How do you grip a surface that is both oily and polar? This site on a putative bacterial quinol monooxygenase sets leucine, valine and methionine among glutamines, an arginine and the backbone of a strand. A binder has to cover the nonpolar parts while offering hydrogen bonds to the polar groups it takes away from water.

Target sequence: MSSDNQAITVLGQVRAKARHEADVRAGLQALIEPARLESGCISYEMFEDVEHTGSFYFVEEWESQSALHLHVKRLQPHMNKILPMLSQQLQISVIRPPE

Starting binder, a nanobody: QVQLQESGGGLVQAGGSLRLSCAASGYTISNLNIGWYRQAPGKEREFVAAIYTLDITFYADSVKGRFTISRDNAKNTVYLQMNSLKPEDTAVYYCAANIILDLDKTYWGQGTQVTVSS

The two are predicted to dock like this:
Amino acid sequence: MSSDNQAITVLGQVRAKARHEADVRAGLQALIEPARLESGCISYEMFEDVEHTGSFYFVEEWESQSALHLHVKRLQPHMNKILPMLSQQLQISVIRPPE
Amino acid sequence: QVQLQESGGGLVQAGGSLRLSCAASGYTISNLNIGWYRQAPGKEREFVAAIYTLDITFYADSVKGRFTISRDNAKNTVYLQMNSLKPEDTAVYYCAANIILDLDKTYWGQGTQVTVSS
Repeated sequence: MSSDNQAITVLGQVRAKARHEADVRAGLQALIEPARLESGCISYEMFEDVEHTGSFYFVEEWESQSALHLHVKRLQPHMNKILPMLSQQLQISVIRPPE
Repeated sequence: QVQLQESGGGLVQAGGSLRLSCAASGYTISNLNIGWYRQAPGKEREFVAAIYTLDITFYADSVKGRFTISRDNAKNTVYLQMNSLKPEDTAVYYCAANIILDLDKTYWGQGTQVTVSS
């Protein structure tokens, strides 16, 4: 395992149930500014799929694995409201630039 | 493809504990997003818990503090430890997996019945 001092890039993927797209979009959008203010957040960007309304992507950078884990802990109460409105499992992946 | 086999369900008194297992084959669990769902008769299937890379976990409000999801990569297995069980936890429990970066196909286990008597 890499040291905890390495920056981590995360891809999140979220797909809303039909009729819940606006609620999910709004709920996810509300997370952006607070996340950007968290200690250890390098960047936090949200995108919507141009071909699939209600499909959202997050590209996030965190200074460390510890910073990411703290963010996830703070995220839990907000995601609990959103999770029932999703049509697919929430997806979280760690990614990096190719070498 | 990915095959999931659940075990550990059964009948238990309220306040008791059970441990569910979801054994994966055909793919390593480190490349899967794995979650537990449950469905009671006449109700929609609902999210229970999920485990992701870096041991990131999410729990439904109804089970938080009572259930713990974990994994053992050596056994290619995900567990759901269920403590302080309540009659409202009675349901068929399913594990589900998606291959990382693939939202188009979800693999499901056969389900295991959990019944909590008062």

Structures and mutation effects here all come from a prediction model, not from measurement. Numbering runs sequentially along each chain, with no antibody scheme. Every mutation is in the binder and is judged against the template, the best design so far.

What does Ala97→Asn do in CDR3?

Prediction: Computed binding goes down. Alanine grazes target Gln89, whereas asparagine finds no steady partner. Binder Thr53 gains a contact, but binder Leu103 and Thr106 lose theirs with target Gln91 and Gln88, suggesting that the larger side chain unsettles the loop.

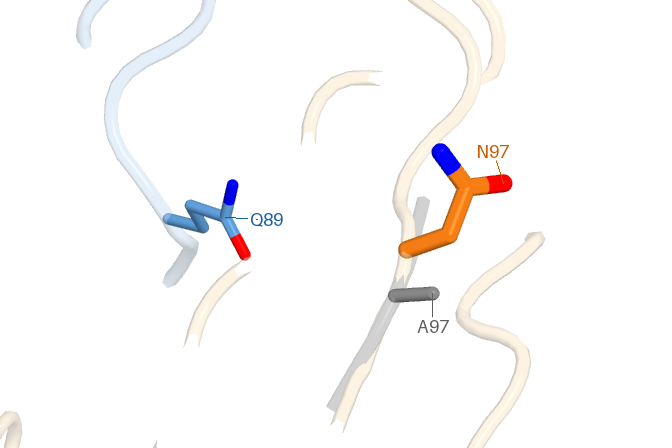
Ala97→Asn beside target Gln89, with the old side chain gray, the new one orange and target residues blue. Each close-up shows one of several predicted models, with close polar atoms joined by dashes; the discussion ignores those that don't recur across predictions.

How does Leu54→Thr fare in CDR2?

Prediction: It is expected to hurt. Leucine rests against target Gln65 and Val94, and its backbone hydrogen-bonds to target His69. Threonine only brushes Gln65, probably being too short to fill the space, and a new hydrogen bond from binder Asn98 does not compensate.

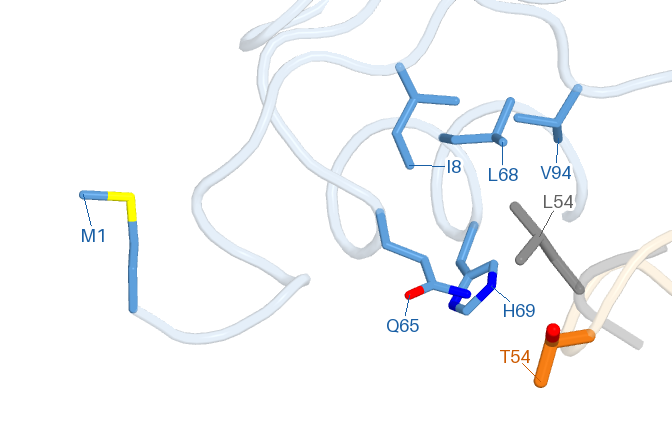
Leu54→Thr with target Gln65, His69 and Val94.

What follows from Ile34→Leu in CDR1?

Prediction: Computed binding is about the same, so the template stays. Both isomers merely skim target Gln89, leaving little at the interface to change.

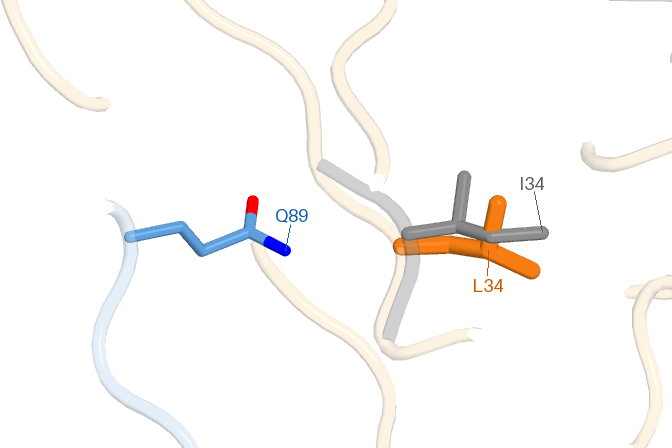
Ile34→Leu near target Gln89.

What about Asn33→Thr, also in CDR1?

Prediction: The predicted effect is positive, and this design becomes the template. Threonine preserves asparagine's hydrogen bond to target Gln91 while shifting its packing from that residue to target Gln89. A hydroxyl paired with a methyl group seems well suited to these glutamines.

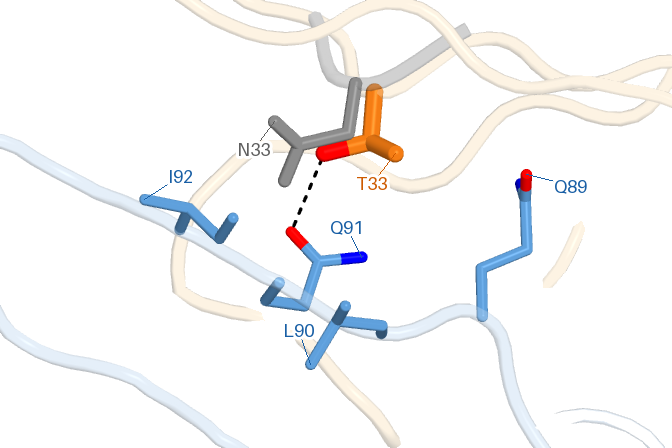
Asn33→Thr with target Gln89, Leu90, Gln91 and Ile92.

What happens with Thr106→Glu in CDR3?

Prediction: Predicted affinity decreases. Threonine's hydrogen bond to target Gln88 gives way to one between glutamate and the backbone of target Gln89, and binder Thr33 loses its bond to target Gln91. The longer side chain may disturb this polar network.

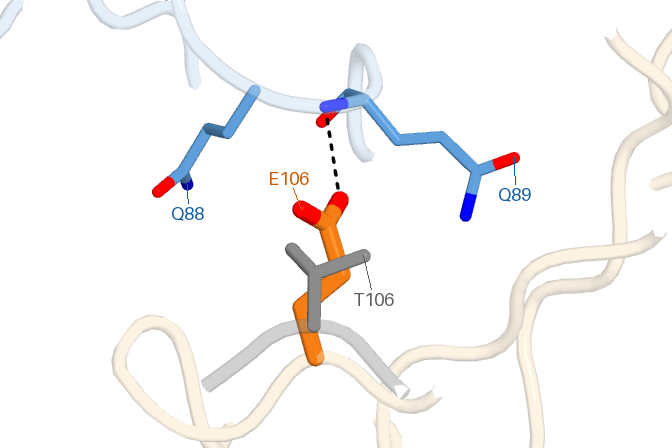
Thr106→Glu beside target Gln88 and Gln89.

How does the design respond to Ile56→Thr in CDR2?

Prediction: The predicted effect is negative. Isoleucine nestles among target Leu68, Val72 and Ile92, but threonine reaches only Val72. Binder Phe58 also slips off target Ile92. A smaller, polar side chain likely covers this oily patch poorly.

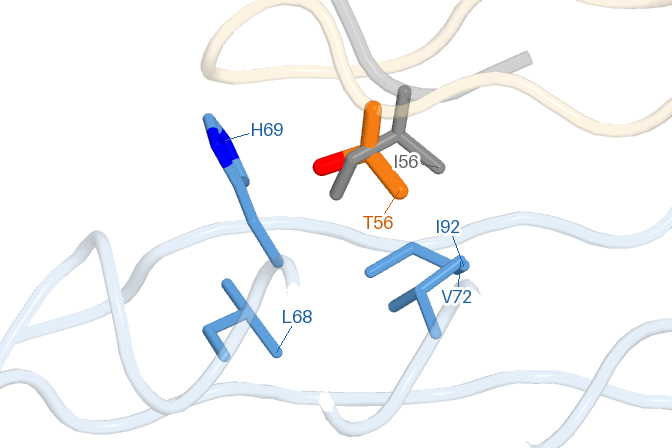
Ile56→Thr among target Leu68, His69, Val72 and Ile92.

What does Tyr52→Trp do in CDR2?

Prediction: Computed binding goes down sharply. Tyrosine lies along target Leu90, Gln91 and Ile92 and hydrogen-bonds to the Leu90 backbone. With tryptophan, the model cannot place the binder reliably. The larger ring may not fit, though there are no dependable contacts to confirm this.

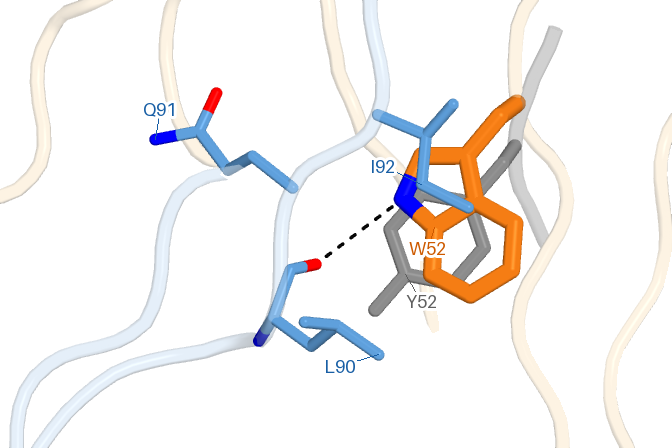
Tyr52→Trp with target Leu90, Gln91 and Ile92.

How does Leu101→Ile fare in CDR3?

Prediction: This mutation is expected to hurt. Leucine lightly touches target Leu11, Gln13, Gln91 and Ser93, while isoleucine holds no lasting contact. Binder Leu103 and Thr106 also let go of target Arg15 and Gln88. Branching closer to the backbone may cost reach and shift the loop.

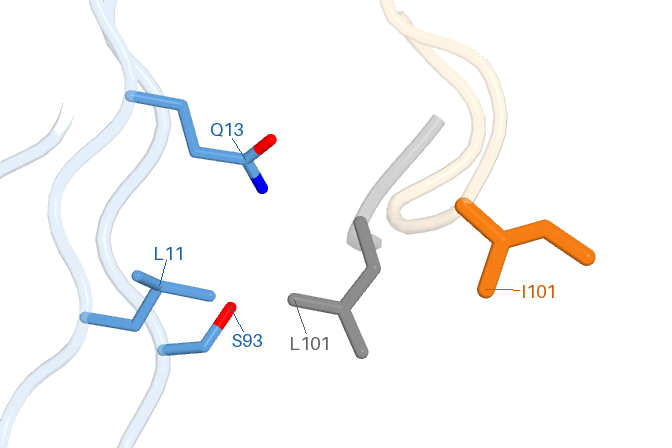
Leu101→Ile near target Leu11, Gln13 and Ser93.

What follows from Gly35→Leu in CDR1?

Prediction: Predicted affinity decreases. Glycine's backbone hydrogen-bonds to target Gln89. Leucine presses against that glutamine instead, and the bonds to it from binder Ala96 and Asn98 vanish too. Having no side chain here apparently leaves room for Gln89 to settle in.

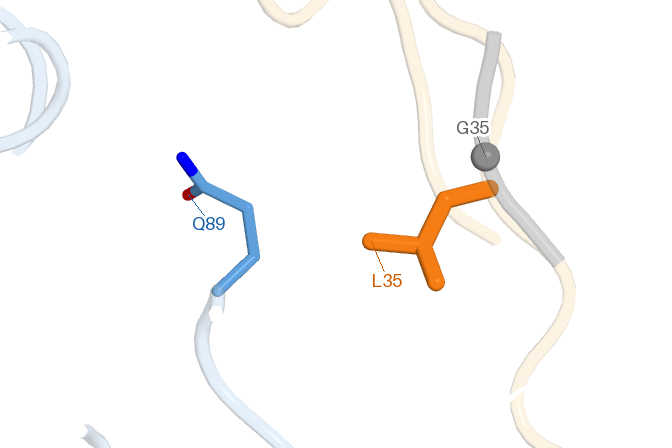
Gly35→Leu beside target Gln89.

What about Leu103→Glu in CDR3?

Prediction: Computed binding goes down. Leucine lies against target Gln13, Arg15 and Gln91. Glutamate forms a salt bridge with Arg15 but leaves both glutamines, and binder Thr106 loses its bond to target Gln88. The charge pair seems worth less than the broader coverage it replaces.

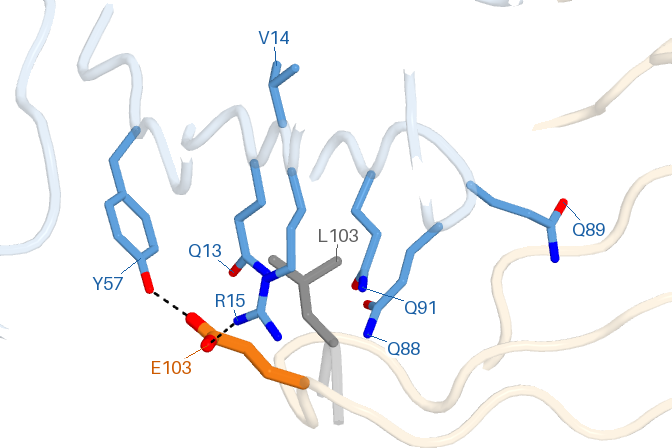
Leu103→Glu with target Gln13, Arg15 and Gln91.

What happens with Tyr52→Asp in CDR2?

Prediction: The predicted effect is strongly negative. Tyrosine's contacts along target Leu90, Gln91 and Ile92 give way to no trustworthy arrangement at all. Since tryptophan also fares badly, the position probably needs a ring of about tyrosine's size.

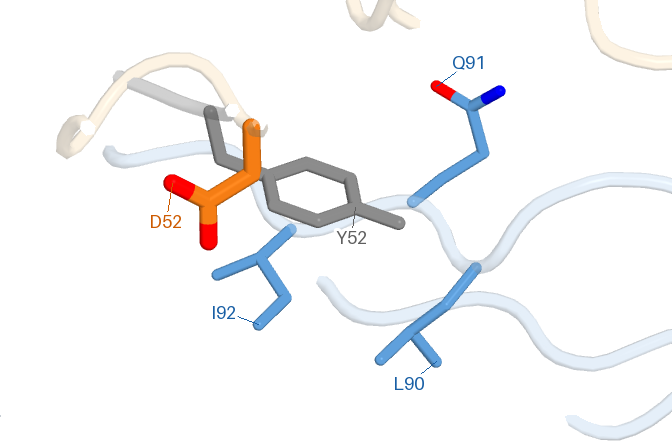
Tyr52→Asp with target Leu90, Gln91 and Ile92.

What does Ala97→Asn do in CDR3 now that the template carries Thr33?

Prediction: It is again expected to hurt. Both residues only graze target Gln89, but with asparagine, binder Gly35, Ala96 and Asn98 lose their hydrogen bonds to it. A new backbone bond from binder Leu103 to target Gln88 falls short of compensating. Once more, the cost appears to fall on other positions.

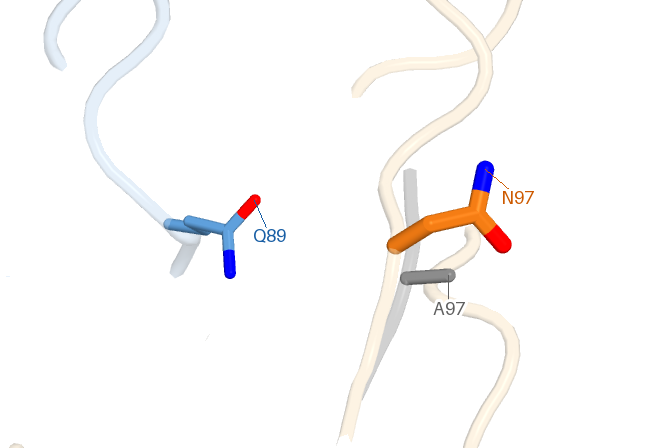
Ala97→Asn near target Gln89.

How does Phe58→Met fare in CDR2?

Prediction: Predicted affinity increases, and Met58 joins the template. Methionine keeps phenylalanine's contacts with target Gln76, Met79 and Leu90 but gives up Val72 and Ile92. Binder Tyr37, Tyr59 and Leu103 gain hydrogen bonds to target Gln89, Asn80 and Gln88, respectively, while binder Tyr52 loses its backbone bond to target Leu90 and its contact with Gln91. A flexible nonpolar chain may let the surrounding interface seat better.

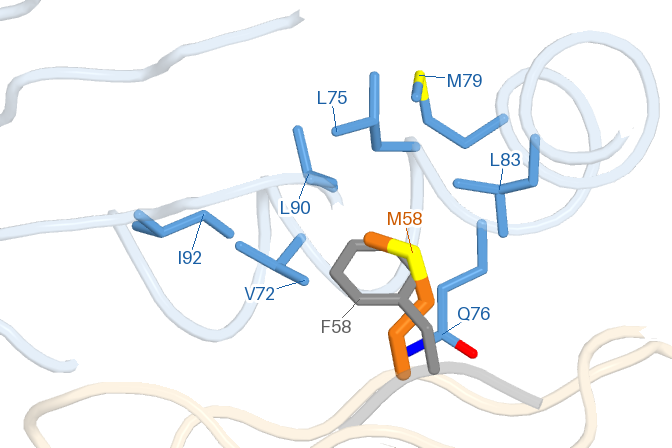
Phe58→Met among target Val72, Gln76, Met79, Leu90 and Ile92.

What follows from Asp55→Asn in CDR2?

Prediction: The predicted effect is roughly neutral, and Asp55 stays. Either side chain has only glancing contact with target His69, so the charge seems to matter little.

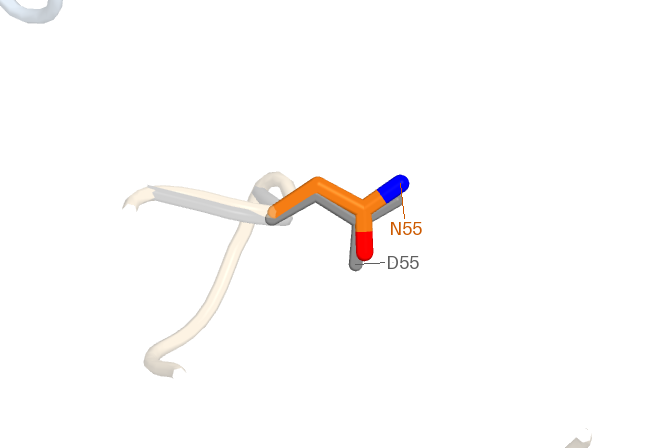
Asp55→Asn, with no target residue close enough to be drawn.

What about Leu101→Phe in CDR3?

Prediction: Computed binding goes up, making this the new template. Phenylalanine retains leucine's backbone hydrogen bond to target Gln91, adds one to Gln13, and spreads over target Leu11, Ser93 and Ile95. Binder Tyr52 regains contact with target Gln91, though binder Leu103 loses its bond to Gln88. The ring seems to reach a surface that neither leucine nor isoleucine covers well.

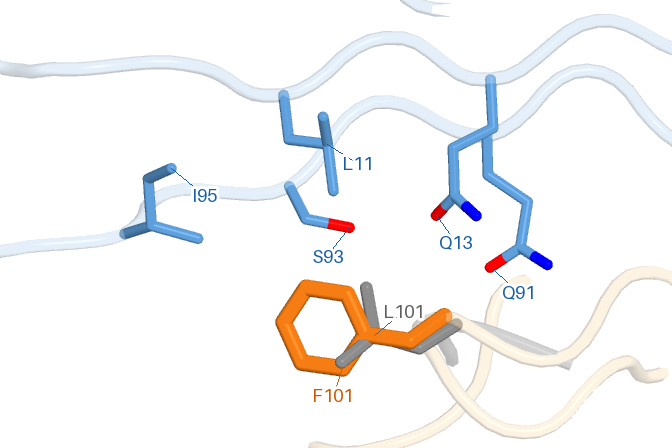
Leu101→Phe with target Leu11, Gln13, Gln91, Ser93 and Ile95.

How does the design respond to Met58→Asp in CDR2?

Prediction: Predicted affinity decreases steeply. In this template, methionine sits among target Val72, Leu75, Gln76, Met79 and Leu90. With aspartate, the model finds no convincing way to dock the binder. Burying a charge in a largely oily pocket that accepts phenylalanine and methionine is probably too costly.

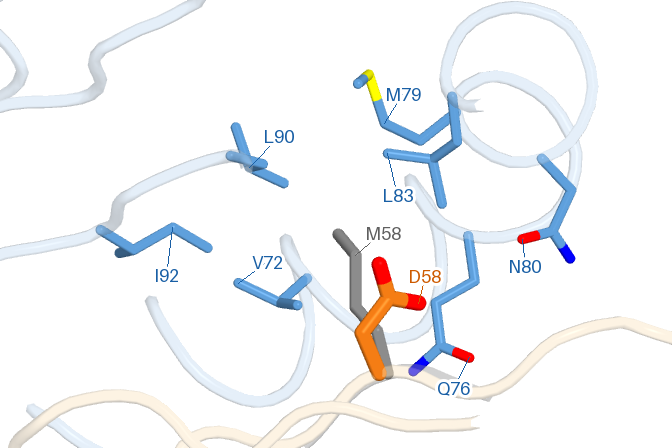
Met58→Asp laid onto the template's pose, with target Val72, Gln76, Met79 and Leu90.

What does Asp104→Gly do in CDR3?

Prediction: The predicted effect is negative. Aspartate's salt bridge to target Arg15 is exchanged for a backbone hydrogen bond to target Gln88. Binder Thr33 and Tyr52 lose their hold on target Gln91, and binder Phe101 its bond to Gln13. The salt bridge may anchor a loop that glycine loosens.

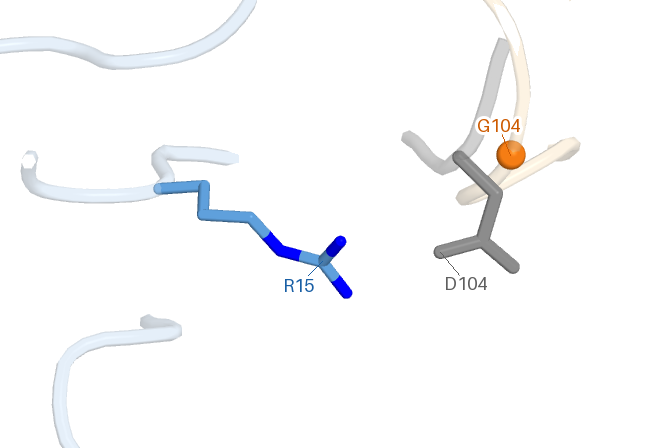
Asp104→Gly beside target Arg15.

What happens with Tyr59→Phe in CDR2?

Prediction: Computed binding hardly moves, and the template keeps Tyr59. Both residues hydrogen-bond to target Gln76 and Asn80 through their backbone, which likely makes the hydroxyl dispensable.

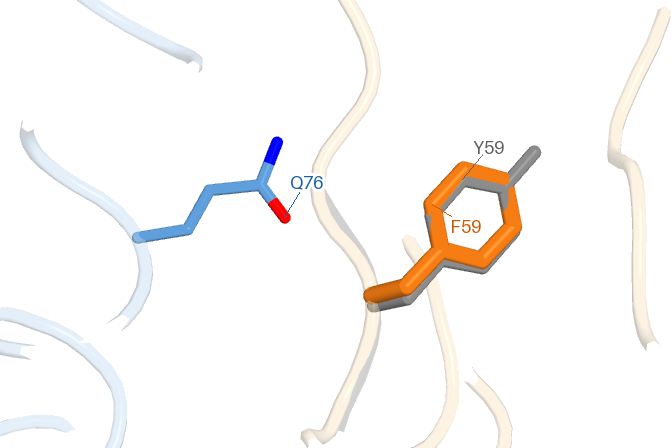
Tyr59→Phe near target Gln76.

How does Thr106→His fare in CDR3?

Prediction: It is expected to hurt a great deal. Histidine keeps threonine's hydrogen bond to target Gln88, so that contact does not explain the drop. Elsewhere, binder Thr33 and Tyr52 lose contacts with target Gln91, and binder Met58 with target Leu75. As with glutamate, a larger side chain may displace other parts of the interface.

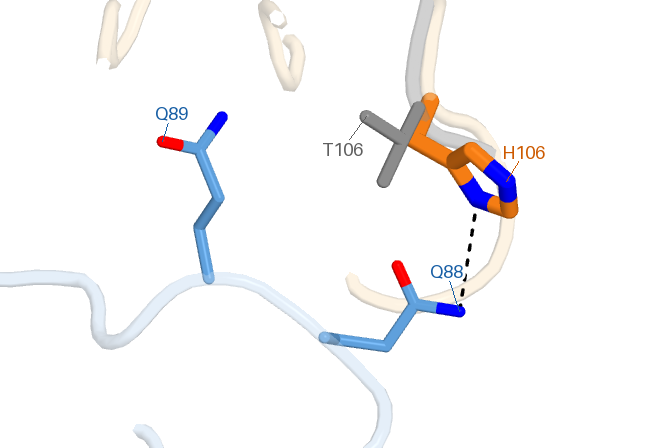
Thr106→His beside target Gln88 and Gln89.

The best design overall carries Asn33→Thr + Phe58→Met + Leu101→Phe. Its predicted binding is far better than that of the starting nanobody, and the model is confident in its interface.

Final sequence: QVQLQESGGGLVQAGGSLRLSCAASGYTISNLTIGWYRQAPGKEREFVAAIYTLDITMYADSVKGRFTISRDNAKNTVYLQMNSLKPEDTAVYYCAANIIFDLDKTYWGQGTQVTVSS

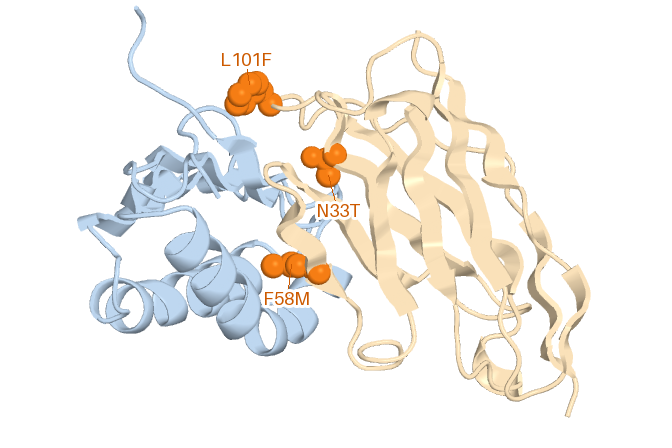
The final complex, with the target pale blue, the binder pale orange and the side chains that differ from the start as orange spheres.

So what does this target want from a binder? Over its helices and the adjoining strand, the predictions favor well-fitted, largely nonpolar side chains: tyrosine at binder position 52, leucine at 54, isoleucine at 56 and flexible methionine at 58. In CDR3, they favor phenylalanine at 101 over target Leu11 and Ile95, and leucine at 103 beside an aspartate at 104 that pairs with target Arg15.

Around target Gln88, Gln89 and Gln91, they favor compact binder residues that make hydrogen bonds or leave room for them: Thr33, Gly35, Ala97 and Thr106. Binder positions 34, 55 and 59 tolerate the conservative swaps tried. The predictions argue against aspartate at 52 or 58, tryptophan at 52, threonine at 54 or 56, added bulk at 35, 97 or 106, and trading the broad coverage at 103 for a salt bridge.